The target is a VapC family toxin from a type II toxin-antitoxin system in Cyanophyceae.

Target sequence: MKVLFDTSVLVAAFEVSHSRHSVCLPWLQRAQEKEIDGYLSTHTLAELYSVLTRLPVRPPISPPLAQRLVDSKLRLKSGNHKRFLLV

Starting minibinder: SREERRRERRMVELGEKFAREGRLSEADKDEVVRLLERMSWREAERVARRLRREGLSADFIRFVIRIANILLNN

In silico complex, binder last:
Amino acid sequence: MKVLFDTSVLVAAFEVSHSRHSVCLPWLQRAQEKEIDGYLSTHTLAELYSVLTRLPVRPPISPPLAQRLVDSKLRLKSGNHKRFLLV
Amino acid sequence: SREERRRERRMVELGEKFAREGRLSEADKDEVVRLLERMSWREAERVARRLRREGLSADFIRFVIRIANILLNN
């Protein structure tokens, strides 16, 4: 099954305290485990970076750190293989 | 375990650096991520408790918890 993930679903899945976390996280996990084929657009990726870099934390999450976090989470691996595809 | 104690000690060191300097370099932030990527939720919670006991910056502790929330699927 192919699933296109939008920004709101990914943000909710990334944030434990998000009201939709319990609904969105299982979908991310299914893609992480290759049960479904997860996709996101380059627009969604850019929006996700914007959300992360604007979080009210100190020290701030810089663009390179945001990229590392997203790569770590969306690569969905205990190995070296990508799980998410850009469209 | 020895690896868990090593990661915990390194996280304390990064928290102490933040307290002294008021910032972390990009390399230091990346190291926080690398440490957290190898942790379970239980280990991350234990580390957060240790950081609080050490009296480290609330800002640093919130930063660590935020990253852990993003990285760890629990």
């Amino acid at each position: 099954m192919k699933v296109l993930f939008d920004t709101s679903v990914l943000v909710a899945a990334f944030e434990v305290s998000h009201s939709r976390h319990s609904v969105c996280l299982p979908w991310l996990q299914r893609a992480q485990e290759k049960e479904i084929d997860g996709y996101l657009s380059t627009h969604t990726l850019a929006e996700l970076y914007s959300v992360l870099t604007r979080l009210p934390v100190r020290p701030p999450i810089s663009p390179p750190l945001a990229q590392r976090l997203v790569d770590s989470k969306l690569r969905l691996k205990s190995g070296n293989h990508k799980r998410f595809l850009l469209v | 375990s020895r690896e868990e104690r090593r990661r915990e000690r390194r996280m304390v060191e990064l928290g102490e650096k933040f307290a002294r300097e008021g910032r972390l370099s990009e390399a230091d932030k990346d190291e926080v991520v690398r440490l957290l990527e190898r942790m379970s939720w239980r280990e991350a919670e234990r580390v957060a408790r240790r950081l609080r006991r050490e009296g480290l910056s609330a800002d640093f502790i919130r930063f660590v918890i935020r990253i852990a929330n993003i990285l760890l699927n629990n």

Every structure and every change in binding described here comes from computer prediction, with nothing measured at the bench.

What does F63I do to the starting design, our baseline? Predicted affinity falls sharply. Phe63, on the binder's fourth helix, lies against the target's Pro59 and Leu65, and with isoleucine there the complex cannot be modelled reliably. Both side chains are hydrophobic, so the broad, flat ring may be what matters.

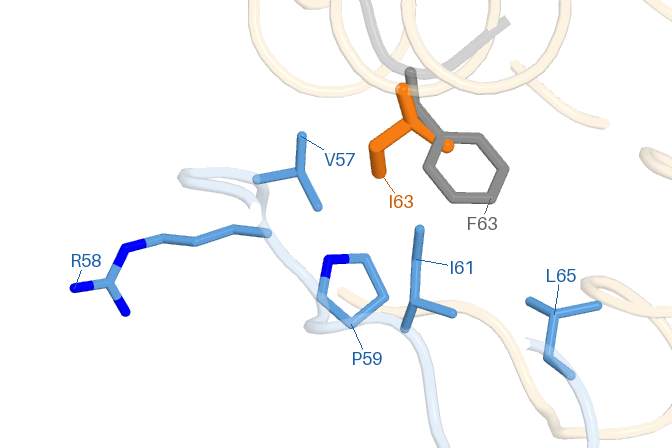
F63I near the target's Pro59, Ile61 and Leu65, with the old side chain gray, the new one orange and target residues blue. Here and below, any dashes link polar atoms that lie close in one sampled model; only those that persist from model to model count as bonds in the text.

How do F18V and N74W fare together? They bring a large predicted loss and leave the binder's placement uncertain. Phe18, on the first helix, rests on the target's Pro59, while the terminal Asn74 only grazes the target's Val16 and His21. Valine may be too short or tryptophan too bulky, but the pair cannot tell us which.

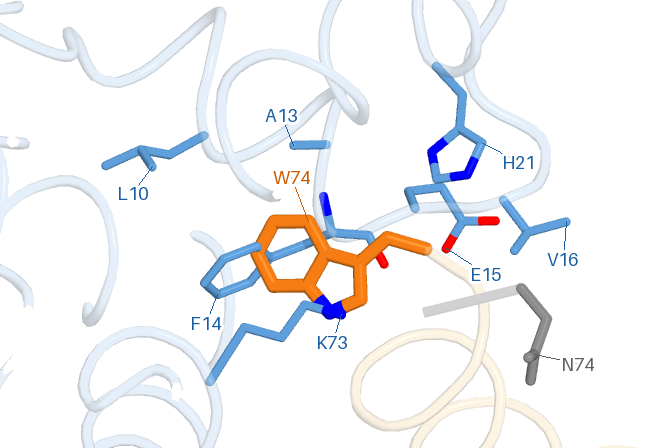
N74W laid onto the baseline's pose, near the target's Phe14, Val16 and His21.

What about N73Y, in the binder's tail? Predicted affinity falls. Asn73 hydrogen bonds to the target's Lys73, whereas tyrosine gives up that bond and leans on the target's Val16. The new nonpolar contact apparently does not repay the polar one.

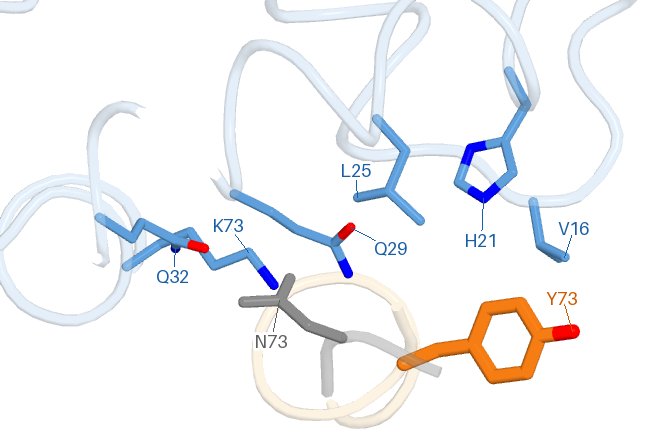
N73Y with the target's Val16, His21 and Lys73.

Does F63V suit the fourth helix? The predicted loss is large, and no dependable pose emerges. Valine offers even less surface than isoleucine to the target's Pro59 and Leu65. Both also branch close to the backbone, so they probably lack phenylalanine's reach.

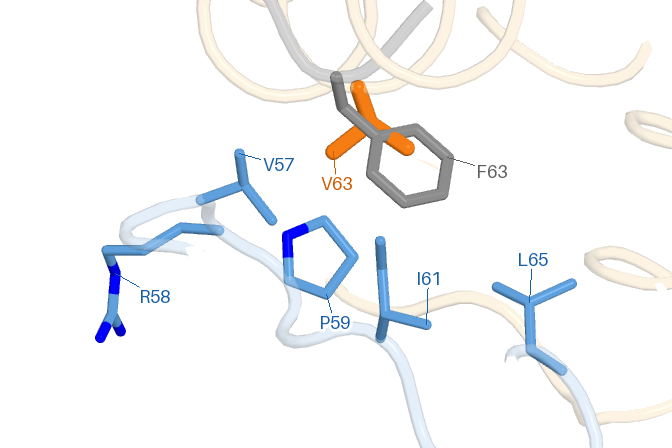
F63V among the target's Pro59, Ile61 and Leu65.

What happens with L24R? Predicted affinity drops steeply. Leu24 sits in the loop between the binder's first two helices and touches the target's Pro59. Arginine puts a charge at this nonpolar contact, which may be why the prediction no longer settles on a binding position.

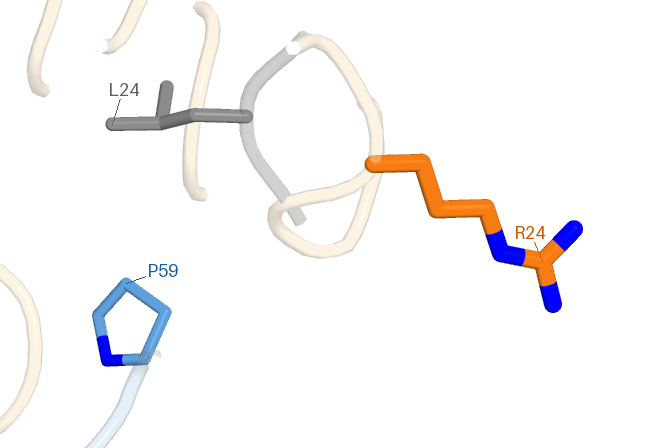
L24R beside the target's Pro59.

And F60Q? This candidate shows a large predicted loss, with no trustworthy model of the complex. The binder's Phe60 only brushes the target's Arg58, so its contacts do not explain the result. The ring might instead support the binder's own fold in a way glutamine cannot.

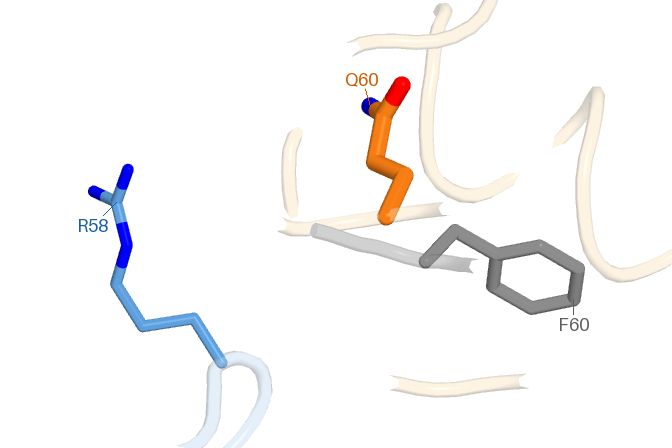
F60Q laid onto the baseline's pose, near the target's Arg58.

How does the pair F18W and V33M do? Predicted affinity falls. Trp18 still meets the target's Pro59, and Met33, on the second helix, keeps valine's partners Leu65, Arg68 and Leu69. Elsewhere, the binder's Leu24 loses Pro59, and its Lys29 loses Leu65 and a hydrogen bond to the backbone of Pro60. Extra bulk from either swap may nudge these neighbors away.

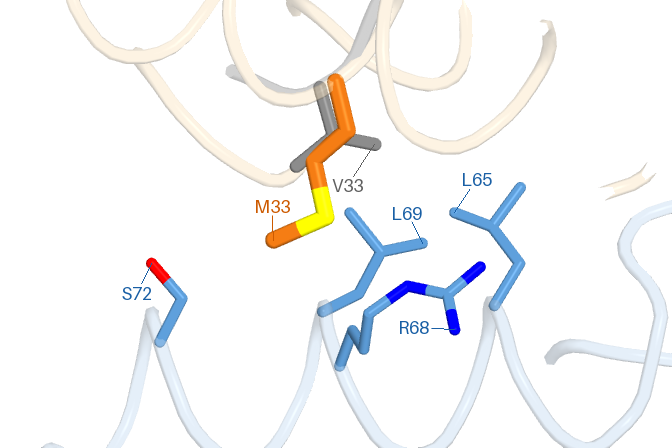
V33M against the target's Leu65, Arg68 and Leu69.

What does a negative charge do, with L24E? It gives a large predicted loss and no clear docking arrangement. The target's Pro59 offers glutamate no charged partner. Since arginine fares similarly, losing leucine's hydrophobic fit seems more relevant than the sign of the charge.

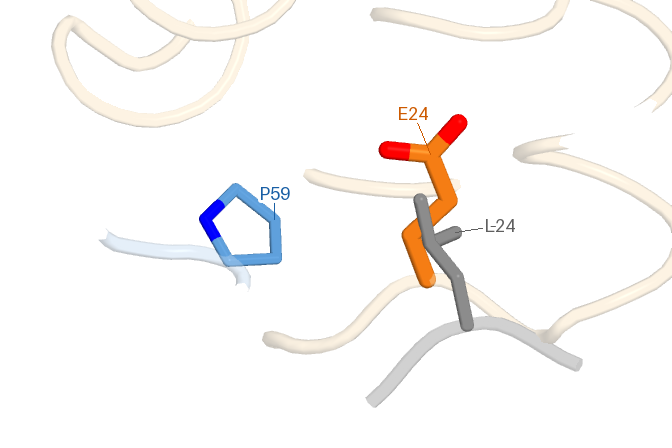
L24E beside the target's Pro59.

What comes of I67Y? Predicted affinity plunges, and the pose becomes uncertain. Ile67, on the fourth helix, nestles against the target's Ile61 and Leu69. Tyrosine is longer and carries a hydroxyl, probably an awkward fit for this close, oily patch.

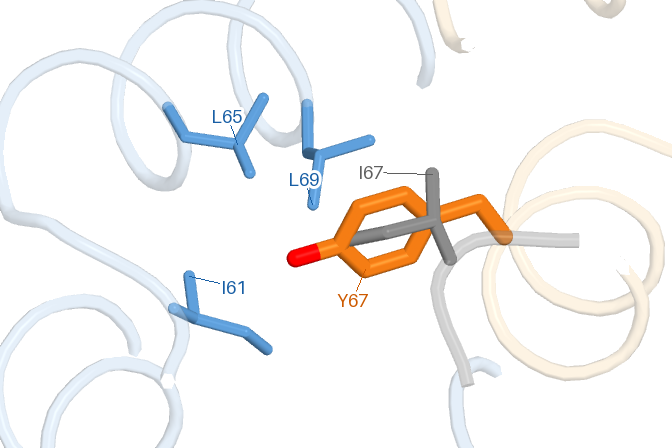
I67Y facing the target's Ile61, Leu65 and Leu69.

How does L24V compare with the baseline? The result is a large predicted loss, again without a reliable complex. Valine is nonpolar, so being hydrophobic is evidently not enough here. Leucine's length and shape may be needed to reach the target's Pro59 or to hold the binder's loop in place.

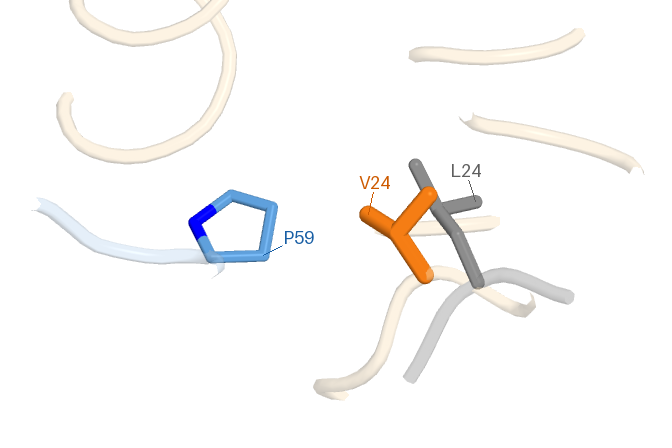
L24V beside the target's Pro59.

What if L24Q is combined with L72D? Predicted affinity falls a long way, and the binder finds no convincing position. Glutamine replaces the leucine that meets the target's Pro59, while aspartate replaces one that scarcely reaches the target's Lys73. The earlier swaps make position 24 a suspect, though L72D may contribute.

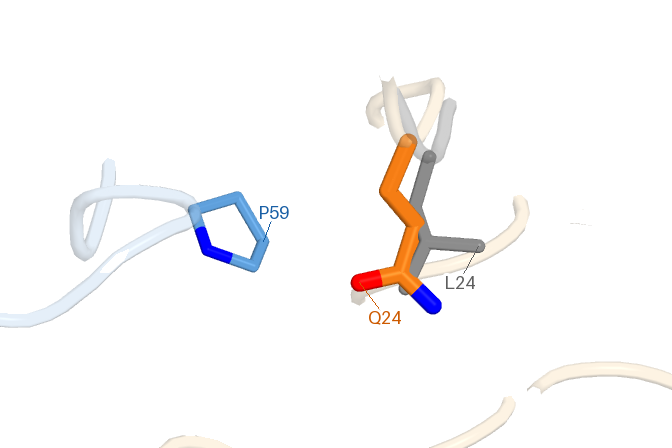
L24Q beside the target's Pro59.

Where do L72Y and N73G lead? To a predicted loss. Tyr72 is as marginal a neighbor of the target's Lys73 as leucine was. Gly73 drops asparagine's hydrogen bond to that lysine and bonds through its backbone to the target's His21. As with N73Y, the missing lysine bond could matter, but the two swaps are not separated.

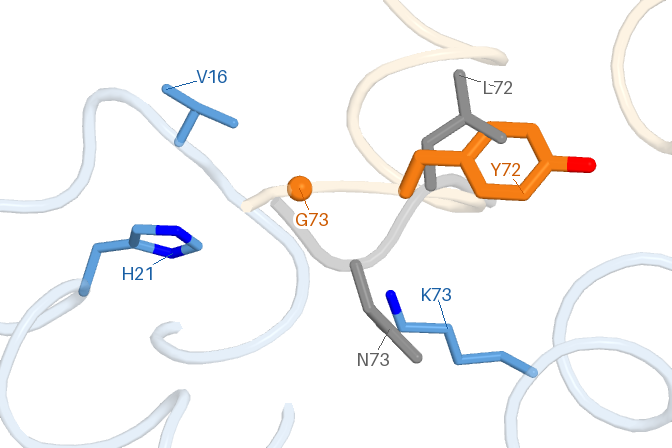
N73G and L72Y near the target's Val16, His21 and Lys73, with the old binder laid onto the new pose.

What is the effect of V33I? Predicted affinity falls, so the starting design remains the baseline. Isoleucine touches the same target residues as valine: Leu65, Arg68 and Leu69. The contacts give no explanation, though a tight space would fit both this result and the candidate carrying methionine.

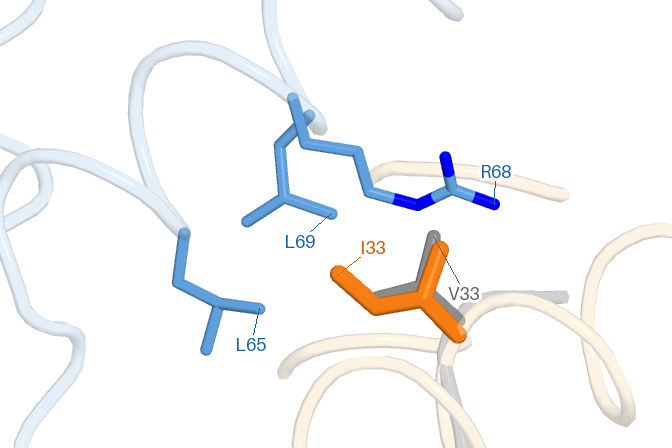
V33I against the target's Leu65, Arg68 and Leu69.

What does R66I do on the fourth helix? Predicted affinity rises, and this candidate becomes the baseline. Arg66 forms a salt bridge with the target's Glu15 and lies along Leu55 and Val57, while isoleucine keeps only Val57. Fewer contacts can thus come with a better prediction, perhaps because a compact hydrophobic group suits this spot better than a long, flexible, charged one.

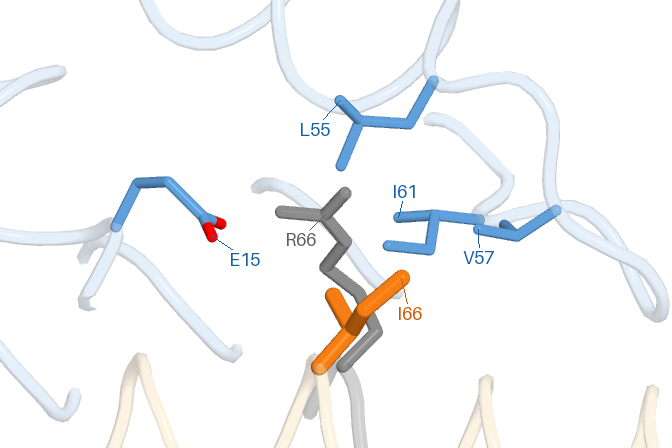
R66I with the target's Glu15, Leu55, Val57 and Ile61.

How does F18Y fare on top of R66I? It yields a predicted gain and joins the baseline. The binder's Phe18 now touches the target's Arg58 and Pro59, and tyrosine retains just Pro59. Farther off, the binder's Ile70 picks up the target's Leu52. The hydroxyl makes no evident bond to the target, so the benefit may come from a small change in how the binder sits.

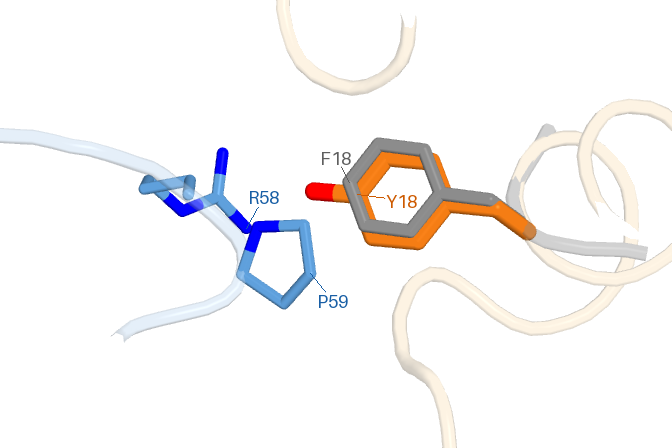
F18Y next to the target's Arg58 and Pro59.

What about D59W? Predicted affinity falls, and aspartate stays. Asp59, on the binder's fourth helix, both lies against the target's Arg58 and forms a salt bridge with it. Tryptophan keeps the contact but cannot pair charges, which suggests that this salt bridge, unlike the one given up in R66I, is worth keeping.

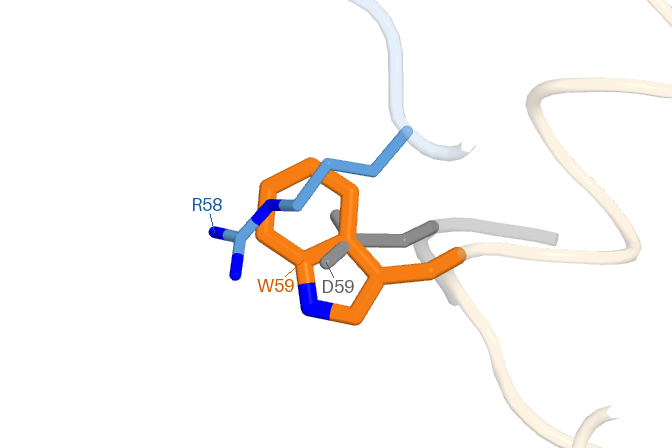
D59W beside the target's Arg58.

How do F60W and R62H work together? They produce a predicted gain, and both enter the baseline. Trp60, like phenylalanine, only skims the target's Arg58. His62 gives up arginine's hydrogen bond to the backbone of the target's Pro56 and sits at the fringe of Pro56 and Val57. Meanwhile the binder's Phe63 gains Arg58, and its Lys29 loses Pro59 and the backbone bond to Pro60. The binder seems to shift against this target loop, but neither swap can be credited alone.

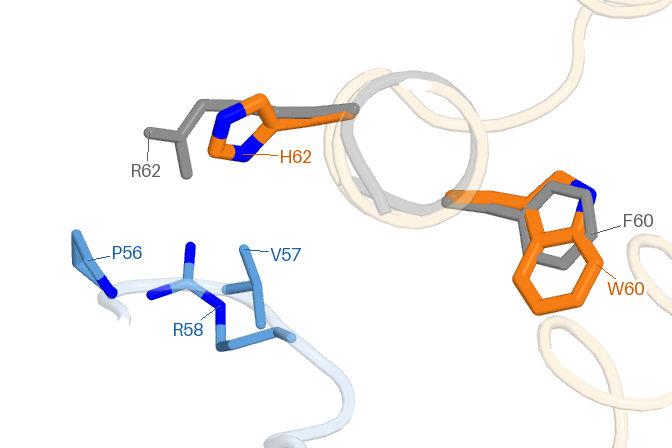
R62H and F60W near the target's Pro56, Val57 and Arg58.

The best design overall carries R66I, F18Y, F60W and R62H. It shows a large predicted gain over the start, and its interface is modelled with confidence.

Final sequence: SREERRRERRMVELGEKYAREGRLSEADKDEVVRLLERMSWREAERVARRLRREGLSADWIHFVIIIANILLNN

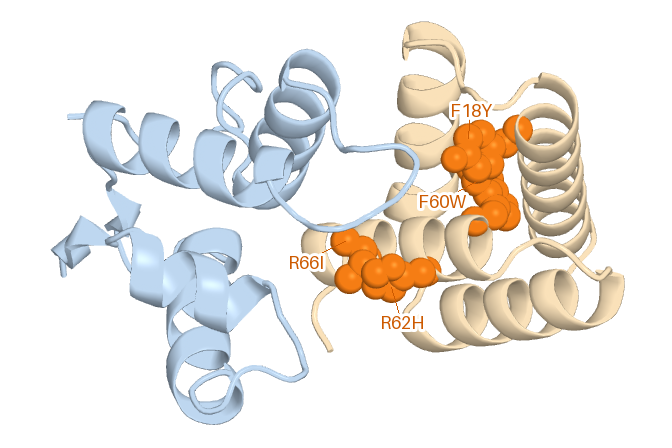
The final complex, with the target pale blue, the binder pale orange and the side chains that differ from the start as orange spheres.

So what does this target want from a binder? The predictions favor well-fitted hydrophobic cover for its loop around Pro59 and the helix bearing Leu65 and Leu69. On the binder, that means phenylalanine at 63, leucine at 24 and tyrosine at 18, all meeting Pro59. Val33 and Ile67 suit the patch around Leu69, which Ile70 and Leu71 also cover, although those two were never varied. At 66, isoleucine against Val57 is preferred to arginine. Position 60 appears to need an aromatic ring despite its slight contact, and Trp60 with His62 is supported only as a pair.

Around that core, the predictions favor keeping the binder's Asp59 opposite the target's Arg58, and its Asn73 hydrogen bonded to the target's Lys73. The binder's Asp30 and Glu37 keep their salt bridges to Arg68 in the final model, though neither was tested. The changes to avoid, by these predictions, are small branched residues at 63, charged or shorter ones at 24, glutamine at 60, extra bulk at 33 or 67, and trading the polar partners at 59 and 73 for aromatic rings.